Side-chain swaps in an antibody against a Hyphomicrobiales stabilization protein

The target is a stabilization protein from Hyphomicrobiales: MKIRFTRPALTDLAVLTEYIAARSPQGARHVRQRIKDALDHLSDYPMLGKQTDDPTIRRLTTIPYPYLIFYEVTDAAIIVHAVRHSARDPGSMPDA

The starting antibody Fv, with its heavy and light chains each numbered sequentially, is: VH: QVELVQSGAEVKKPGESLKISCKGSGYQGTEPSVGWVRQAPGKGLEWMGIIYIDESDTRYSPSFQGQVTISADKSISTAYLQWSSLKASDTAMYYCARNSSYSPYFFLRYWGQGTLVTVSS VL: DIALTQPASVSGSPGQSITISCTGTSSLIEGSDYISWYQQHPGKAPKLMIYEMELRRSGVSNRFSGSKSGNTASLTISGLQAEDEADYYCSSYHSDTELQVFGGGTKLTVL

Backbone model:
């Protein structure tokens, strides 16, 4: 199943990786790759994330870096609406 | 389940005031914004404006600036559309609408059932 | 002059495909990623079908597709069915003015 991004989700990813890249370019690549790997897994298992209080939106938490991927499953694609960092521990980001 | 529940239909005379409501439910997150859409009988959809509830910030379509008041009470997850003096041309269906709390406001994913306002002598 | 133009009506036979156009300025269509399509059956609230030009809302049939070329956005409905008979509205979010803009609507008749 194809992975698509809303424009706000692309902005989320850019802001997140730029924050990390300012401190560690290698860390930014790790974050991007971790998110990509999680999305590739969603391609095969669209219902892997937990349903949110919005019945059209599911949430996947990445491991070991706790990024939150909010997405919608349609008949043709998985659409990523947002990518957020866990607010609990900024120091848990890869090279932060 | 996300739900927007609007107040019931109104029959009014020209010059009367009116305040209609749109109550959100089913969310456990922030209620970031509520928009209002007018549809006159047999006509298309018209954007009226939006309130950003946490900021209490409103943006009006130029056609409706000064014609209506959009407000909200975030403690009860309710948005309002208000007229100080109704005109016969205010006869229409009024919808509230919003996006998901997980996306910025650009698309109207959830709609209320509508409130029919009839203004006639 | 902020407007989106749609044909007043379109028609097609069951099983056929139709396209509804939505034409506007470059700031509303060509330069905007925030184009959406709504379906409205008589007496009901509008339903979001397509958002961000071509993304289908969950639960919307793959018979519905959206596209954009230049200053024209298009909604295509393939394999027409009787329940597709409704009014269809395009919309664009104009970020410079922070305004939502609706097209005039198109009545689809399935003959």
């Amino acid at each position: 199943m194809k992975i698509r991004f809303t424009r706000p989700a692309l902005t989320d990813l850019a802001v997140l990786t730029e924050y990390i890249a300012a401190r560690s370019p290698q860390g930014a690549r790790h974050v991007r790759q971790r998110i990509k790997d999680a999305l590739d897994h969603l391609s095969d298992y669209p219902m892997l994330g937990k349903q949110t209080d919005d019945p059209t939106i599911r949430r996947l938490t990445t491991i070991p870096y706790p990024y939150l991927i909010f997405y919608e499953v349609t008949d043709a694609a998985i659409i990523v609406h947002a990518v957020r960092h866990s607010a609990r521990d900024p120091g848990s980001m890869p090279d932060a | 389940q996300v739900e927007l529940v609007q107040s019931g239909a109104e029959v009014k005379k020209p010059g009367e005031s009116l305040k209609i409501s749109c109550k959100g439910s089913g969310y456990q997150g922030t209620e970031p914004s509520v928009g209002w859409v007018r549809q006159a009988p047999g006509k298309g959809l018209e954007w009226m404006g939006i309130i950003y509830i946490d900021e209490s910030d409103t943006r009006y379509s130029p056609s409706f600036q000064g014609q209506v008041t959009i407000s909200a009470d975030k403690s009860i997850s309710t948005a309002y559309l208000q007229w100080s003096s109704l005109k016969a041309s205010d006869t229409a269906m009024y919808y509230c609408a919003r996006n998901s709390s997980y996306s910025p406001y650009f698309f109207l994913r959830y709609w209320g059932q509508g409130t029919l306002v009839t203004v006639s002598s | 002059d902020i407007a989106l133009t749609q044909p007043a009506s379109v028609s097609g036979s069951p099983g056929q495909s139709i396209t509804i156009s939505c034409t506007g300025t470059s700031s509303l269509i060509e330069g905007s990623d925030y184009i959406s399509w709504y379906q409205q059956h008589p007496g009901k609230a509008p339903k979001l079908m397509i958002y961000e030009m071509e993304l289908r809302r969950s639960g919307v049939s793959n018979r519905f597709s959206g596209s954009k070329s230049g200053n024209t956005a298009s909604l295509t409905i393939s394999g027409l069915q009787a329940e597709d008979e409704a009014d269809y509205y395009c919309s664009s979010y104009h970020s410079d003015t922070e305004l939502q803009v609706f097209g005039g609507g198109t009545k689809l008749t399935v003959l």

All structures and binding effects here are computed, not measured, and may be mistaken.

The first variant makes the swap light S58F in CDR-L2, where serine rests against target E72 and hydrogen-bonds to it through both backbone and side chain. The predicted interaction loses strength against the starting design, which remains the running best. No reliable pose emerges, but phenylalanine has no hydroxyl to offer and may be too bulky here.

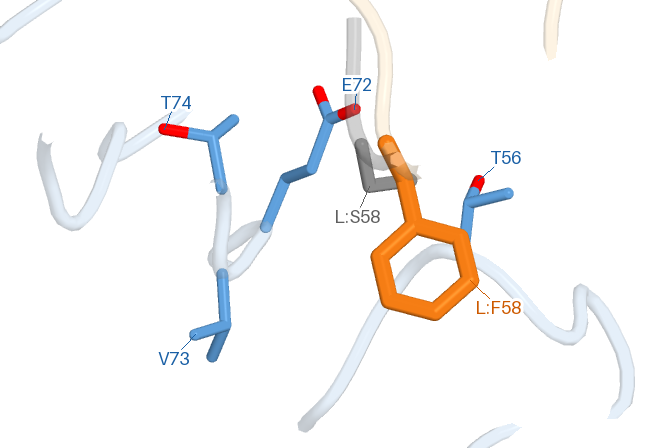
Light S58F beside target T56, E72, V73 and T74, with the old side chain gray, the new one orange and the target's residues blue. In every panel, a dashed line is a polar contact in that particular model; the text follows the consensus of the predictions, so the two can differ.

Light R56L, also in CDR-L2, replaces an arginine that forms a salt bridge with target D75. It seems that this swap is highly favorable to predicted binding, and the variant becomes the running best. Leucine lies against target T74, D75 and A76, and light N62 in the framework now meets target D75. A snug fit along this loop is probably worth more than a charge pair that must compete with water.

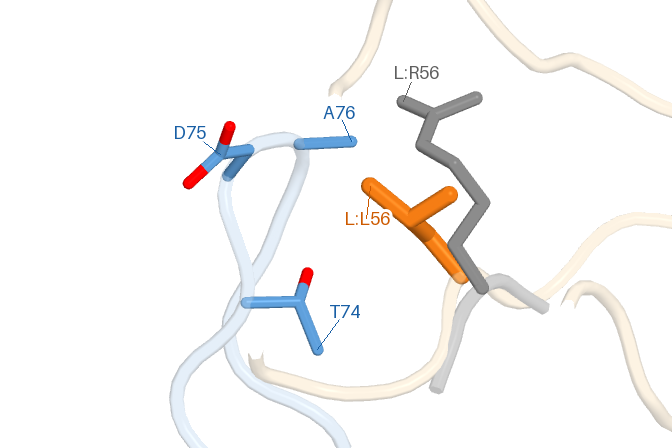
Light R56L beside target T74, D75 and A76.

The next variant combines heavy S100L, light Y34T and light E54N. Heavy S100 in CDR-H3 hydrogen-bonds to target D54, light Y34 leans on target R7, and light E54 forms a salt bridge with target R4. The combination is likely a large setback for modelled binding and is dropped. It yields no dependable structure, and any of the three swaps could be responsible.

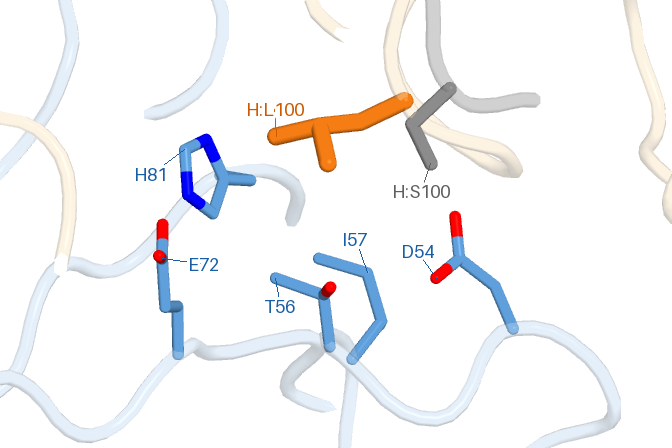
Heavy S100L among target D54, T56, I57, E72 and H81.

Heavy S101H, heavy Y102L and light L56N come together. Heavy S101 only grazes target D54, whereas heavy Y102 nestles against target T52, D54, I57 and F70 and hydrogen-bonds to target D53. Light L56 covers target T74 to A76. The computed interaction loses much of its strength against the running best, which stays. The new contacts are uncertain, though disturbing two well-packed positions is a plausible cause.

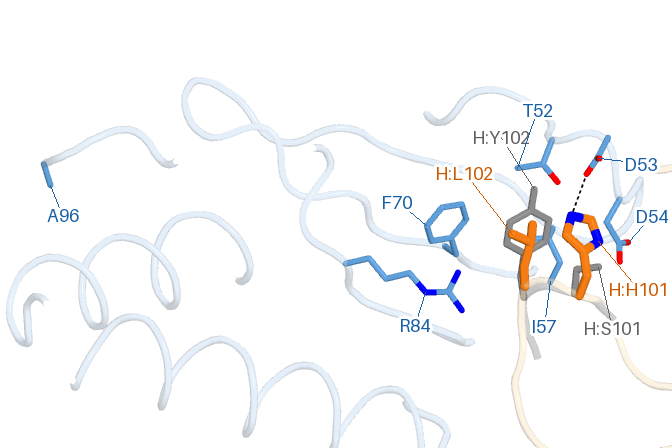
Heavy Y102L and S101H near target T52, D53, D54, I57, F70 and R84.

Heavy S100L, Y102V and R109E all fall in CDR-H3. The serine bonds to target D54, the tyrosine sits by target I57 and F70, and the arginine pairs with target E72. Placed in the running best, these swaps appear very unfavorable to predicted binding and are not kept. The pose is unresolved. A glutamate facing target E72 could be repelled, but its effect cannot be separated from the others.

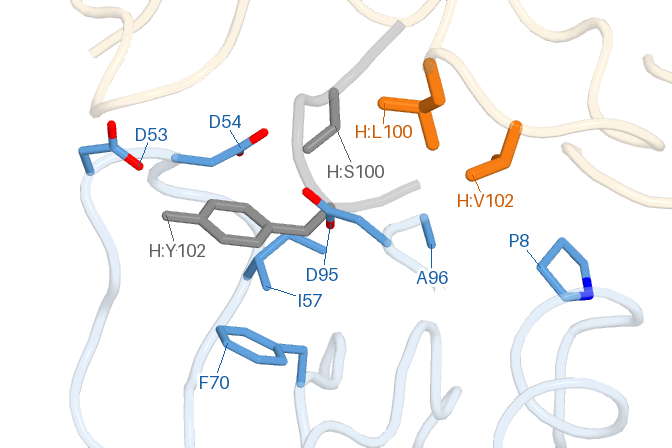
Heavy Y102V and S100L, overlaid on the earlier pose, near target P8, D53, D54, I57 and F70.

Heavy Y102W enlarges the ring beside target I57 and F70, while light S58R replaces the serine that bonds to target E72 and now also touches target T74. The pair is predicted to be a major setback and is set aside. With no trustworthy pose, crowding is only a guess, although both new side chains are larger and both give up a hydroxyl.

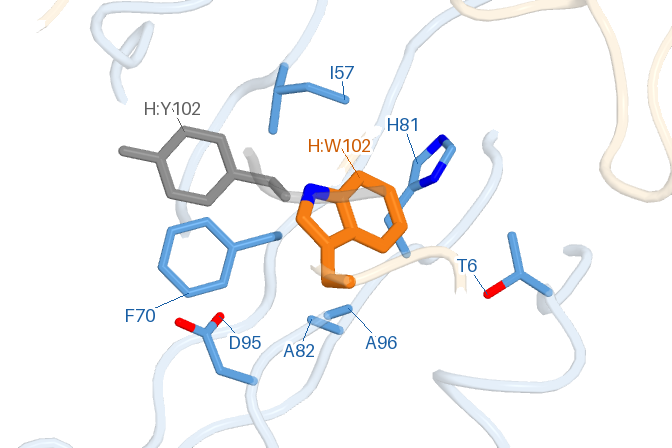
Heavy Y102W, overlaid on the earlier pose, near target T6, I57, F70, H81 and A82.

Another variant carries heavy Y110I, light E54Y and light L56S. Heavy Y110 in CDR-H3 touches and hydrogen-bonds to target D54, light E54 pairs with target R4, and light L56 lies along target T74 to A76. The modelled interaction is far weaker than that of the running best, so none is retained. The binder cannot be placed reliably, perhaps because a hydrogen bond, a charge pair and nonpolar packing are all given up at once.

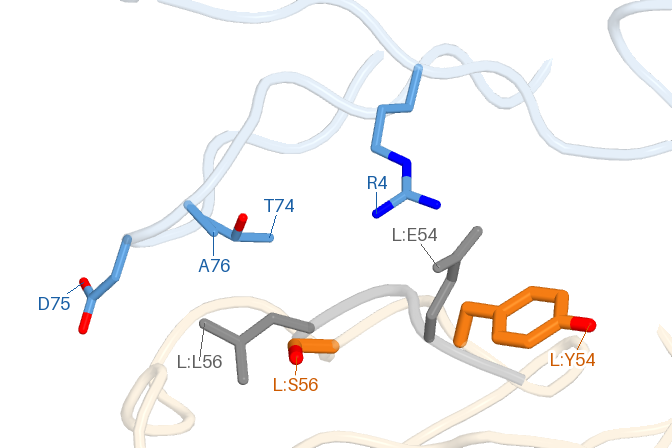
Light L56S and E54Y with target R4, T74, D75 and A76.

Heavy G29S changes a CDR-H1 glycine that has no lasting contact with the target in the running best. The swap seems inconsequential for predicted binding, and the running best is unchanged. Serine finds no stable partner on the target either, which probably explains the result.

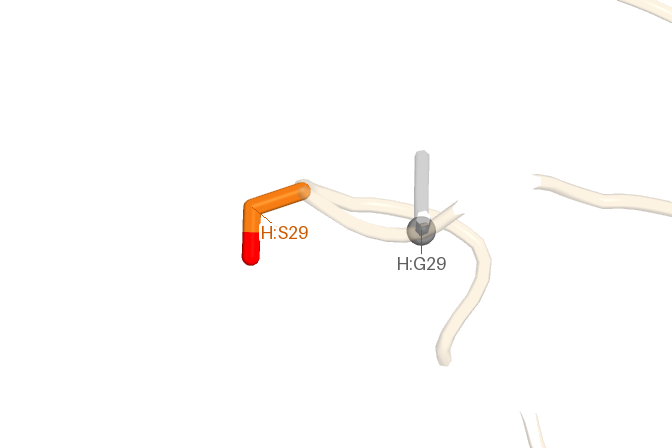
Heavy G29S, with the old binder overlaid on the new pose and no target residue near enough to draw.

Heavy S101M lengthens the CDR-H3 residue that brushes target D54. For computed binding it is likely a wash, and it is not adopted. Methionine only skims target D53, D54 and R84, while heavy V2 loses a contact with target D54. The position appears to lie at the rim of the interface.

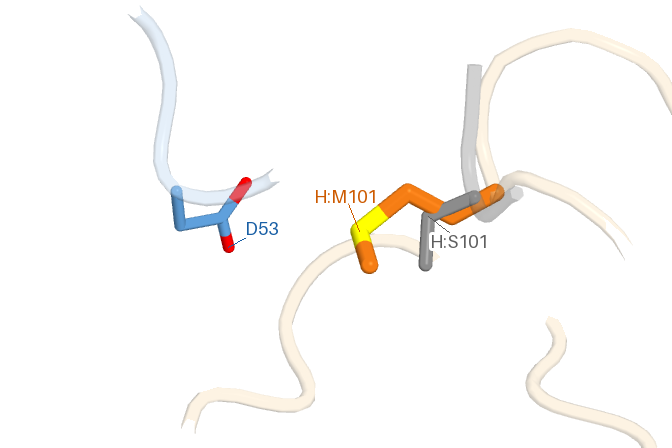
Heavy S101M beside target D53.

Heavy Y110K and light E54R put positive charges in place of the tyrosine bonded to target D54 and the glutamate paired with target R4. The predicted interaction falls well short of the running best, and both swaps are discarded. No clear pose is available. Arginine may repel target R4, and lysine may be a poor substitute for a ring even next to an acid.

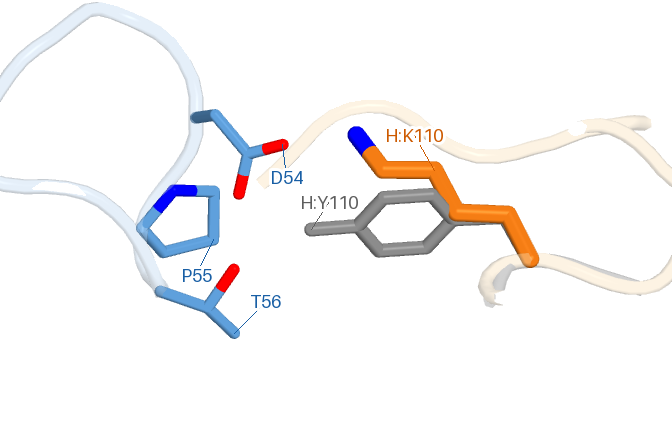
Heavy Y110K, overlaid on the earlier pose, with target D54, P55 and T56.

Heavy Y102H and heavy Y110R replace the tyrosines that hydrogen-bond to target D53 and D54, respectively. Together they seem strongly unfavorable to modelled binding and are left behind. The resulting contacts are unknown, but both tyrosines hold the same target loop, so changing both may release it.

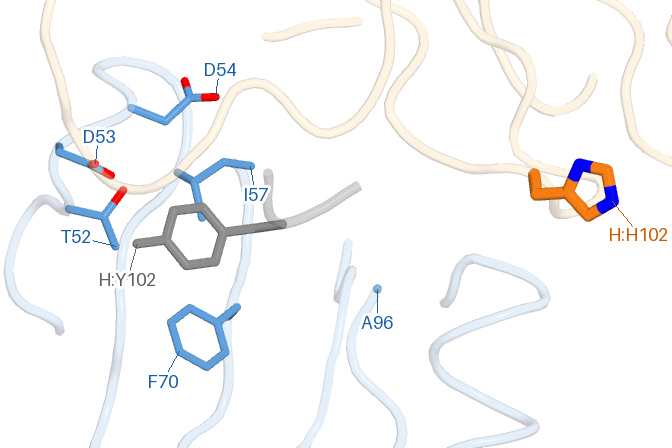
Heavy Y102H, overlaid on the earlier pose, with target T52, D53, D54, I57 and F70.

Light Y51W alters a framework tyrosine that hydrogen-bonds to target E72 and H81 and presses on target I79 and H81. This single swap is expected to be a severe setback for binding, so tyrosine stays. Although the pose is in doubt, tryptophan probably cannot reproduce the hydroxyl's bonds or fit the same space. Framework residues can matter as much as loop residues.

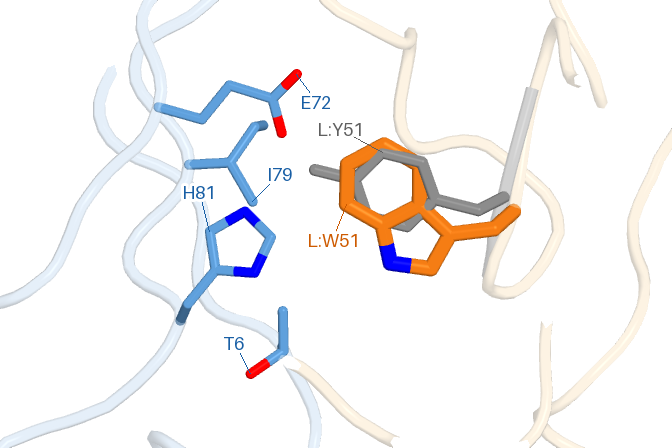
Light Y51W among target T6, E72, I79 and H81.

Heavy G29S returns alongside light D33E and light E54D. The glycine has no regular target partner, while light D33 in CDR-L1 and light E54 in CDR-L2 lie against target R7 and R4, respectively, each forming a salt bridge. The predicted interaction gains strength, and all three swaps enter the running best. Heavy S29 still makes no lasting contact. Light E33 touches target R7 without the salt bridge, and light D54 keeps only the salt bridge to target R4. These contacts do not explain the gain. Heavy G29S changes little alone, which hints at the light swaps, but neither is tested separately.

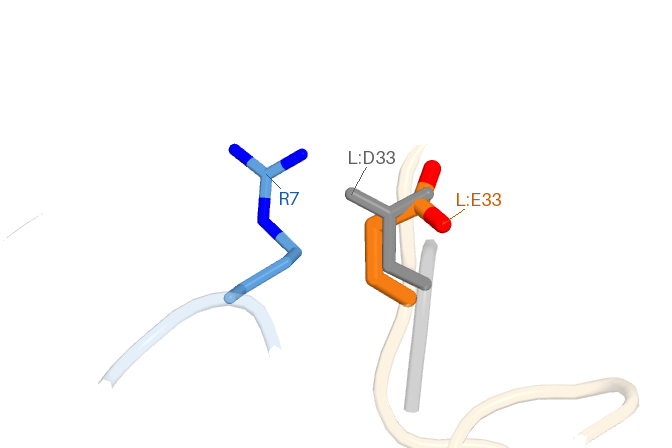
Light D33E beside target R7.

Heavy S101P is paired with light S95D. Heavy S101 now just reaches target R84, and light S95 in CDR-L3 has no persistent target contact. The pair seems favorable to computed binding, and this variant becomes the running best. Proline lightly touches target D54 and R84, and the aspartate finds no steady partner, so the contacts offer little explanation. Proline might stiffen CDR-H3 in a useful shape, but either swap could account for the gain.

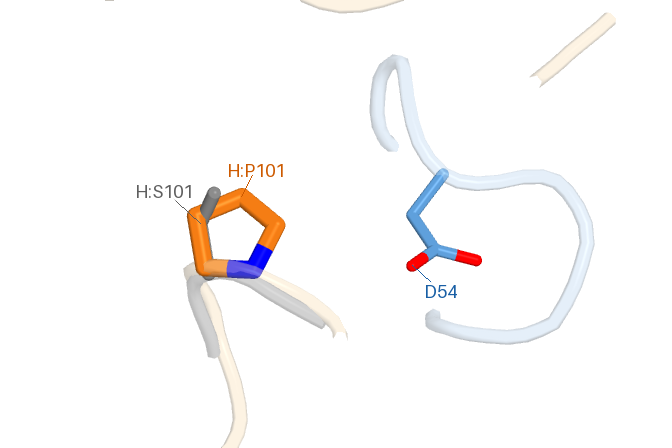
Heavy S101P beside target D54.

Heavy Y102N changes only the tyrosine that lies against target T52, D53, D54, I57 and F70 and hydrogen-bonds to target D53. It is likely a large setback for predicted binding and is not carried forward. No convincing pose results. Variants with leucine, valine, tryptophan or histidine here also fare badly, though each includes other swaps. The site probably suits tyrosine's particular combination of ring size and hydroxyl.

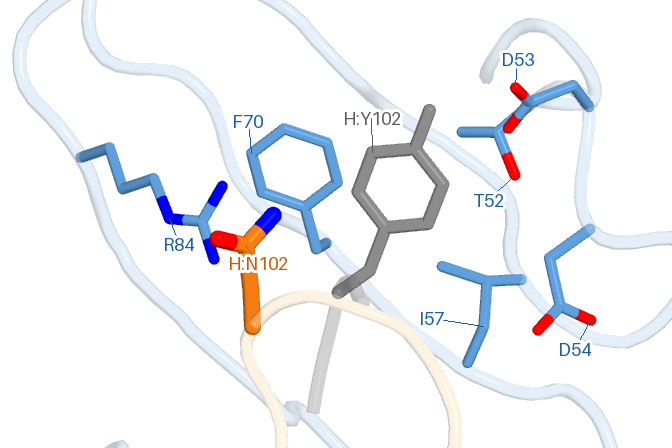
Heavy Y102N, overlaid on the earlier pose, with target T52, D53, D54, I57, F70 and R84.

The best design overall carries heavy G29S and S101P with light D33E, E54D, R56L and S95D. Its predicted binding is far better than that of the start, and its interface is modelled with moderate confidence.

Its sequence is: VH: QVELVQSGAEVKKPGESLKISCKGSGYQSTEPSVGWVRQAPGKGLEWMGIIYIDESDTRYSPSFQGQVTISADKSISTAYLQWSSLKASDTAMYYCARNSPYSPYFFLRYWGQGTLVTVSS VL: DIALTQPASVSGSPGQSITISCTGTSSLIEGSEYISWYQQHPGKAPKLMIYEMDLLRSGVSNRFSGSKSGNTASLTISGLQAEDEADYYCSSYHDDTELQVFGGGTKLTVL

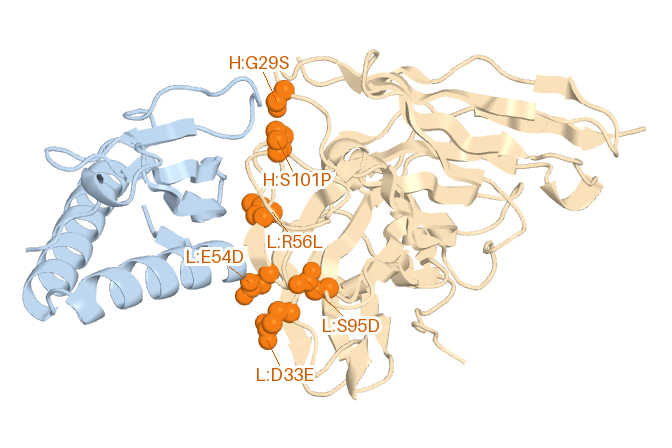
The whole final complex, with the target pale blue, the binder pale orange and side chains that differ from the start as orange spheres.

For this target, the predictions favor tyrosine at heavy 102, reaching from the target's T52 to D54 loop onto its I57 and F70, and tyrosine at light 51, bonding to target E72 and H81. They also favor a small hydrogen-bonding serine at light 58 and nonpolar leucine at light 56 against target T74 to A76. Single swaps support all four choices.

Combined swaps give less direct support for hydroxyls at heavy 100 and 110 facing target D54, a positive charge at heavy 109 facing target E72, an acid at light 54 facing target R4, and glutamate and tyrosine at light 33 and 34 against target R7. Peripheral positions such as heavy 29 and 101 leave room for change. The predictions argue against enlarging or shrinking the central tyrosines, adding bulk at light 58 and, more tentatively, reversing the charges that face target R4 and E72.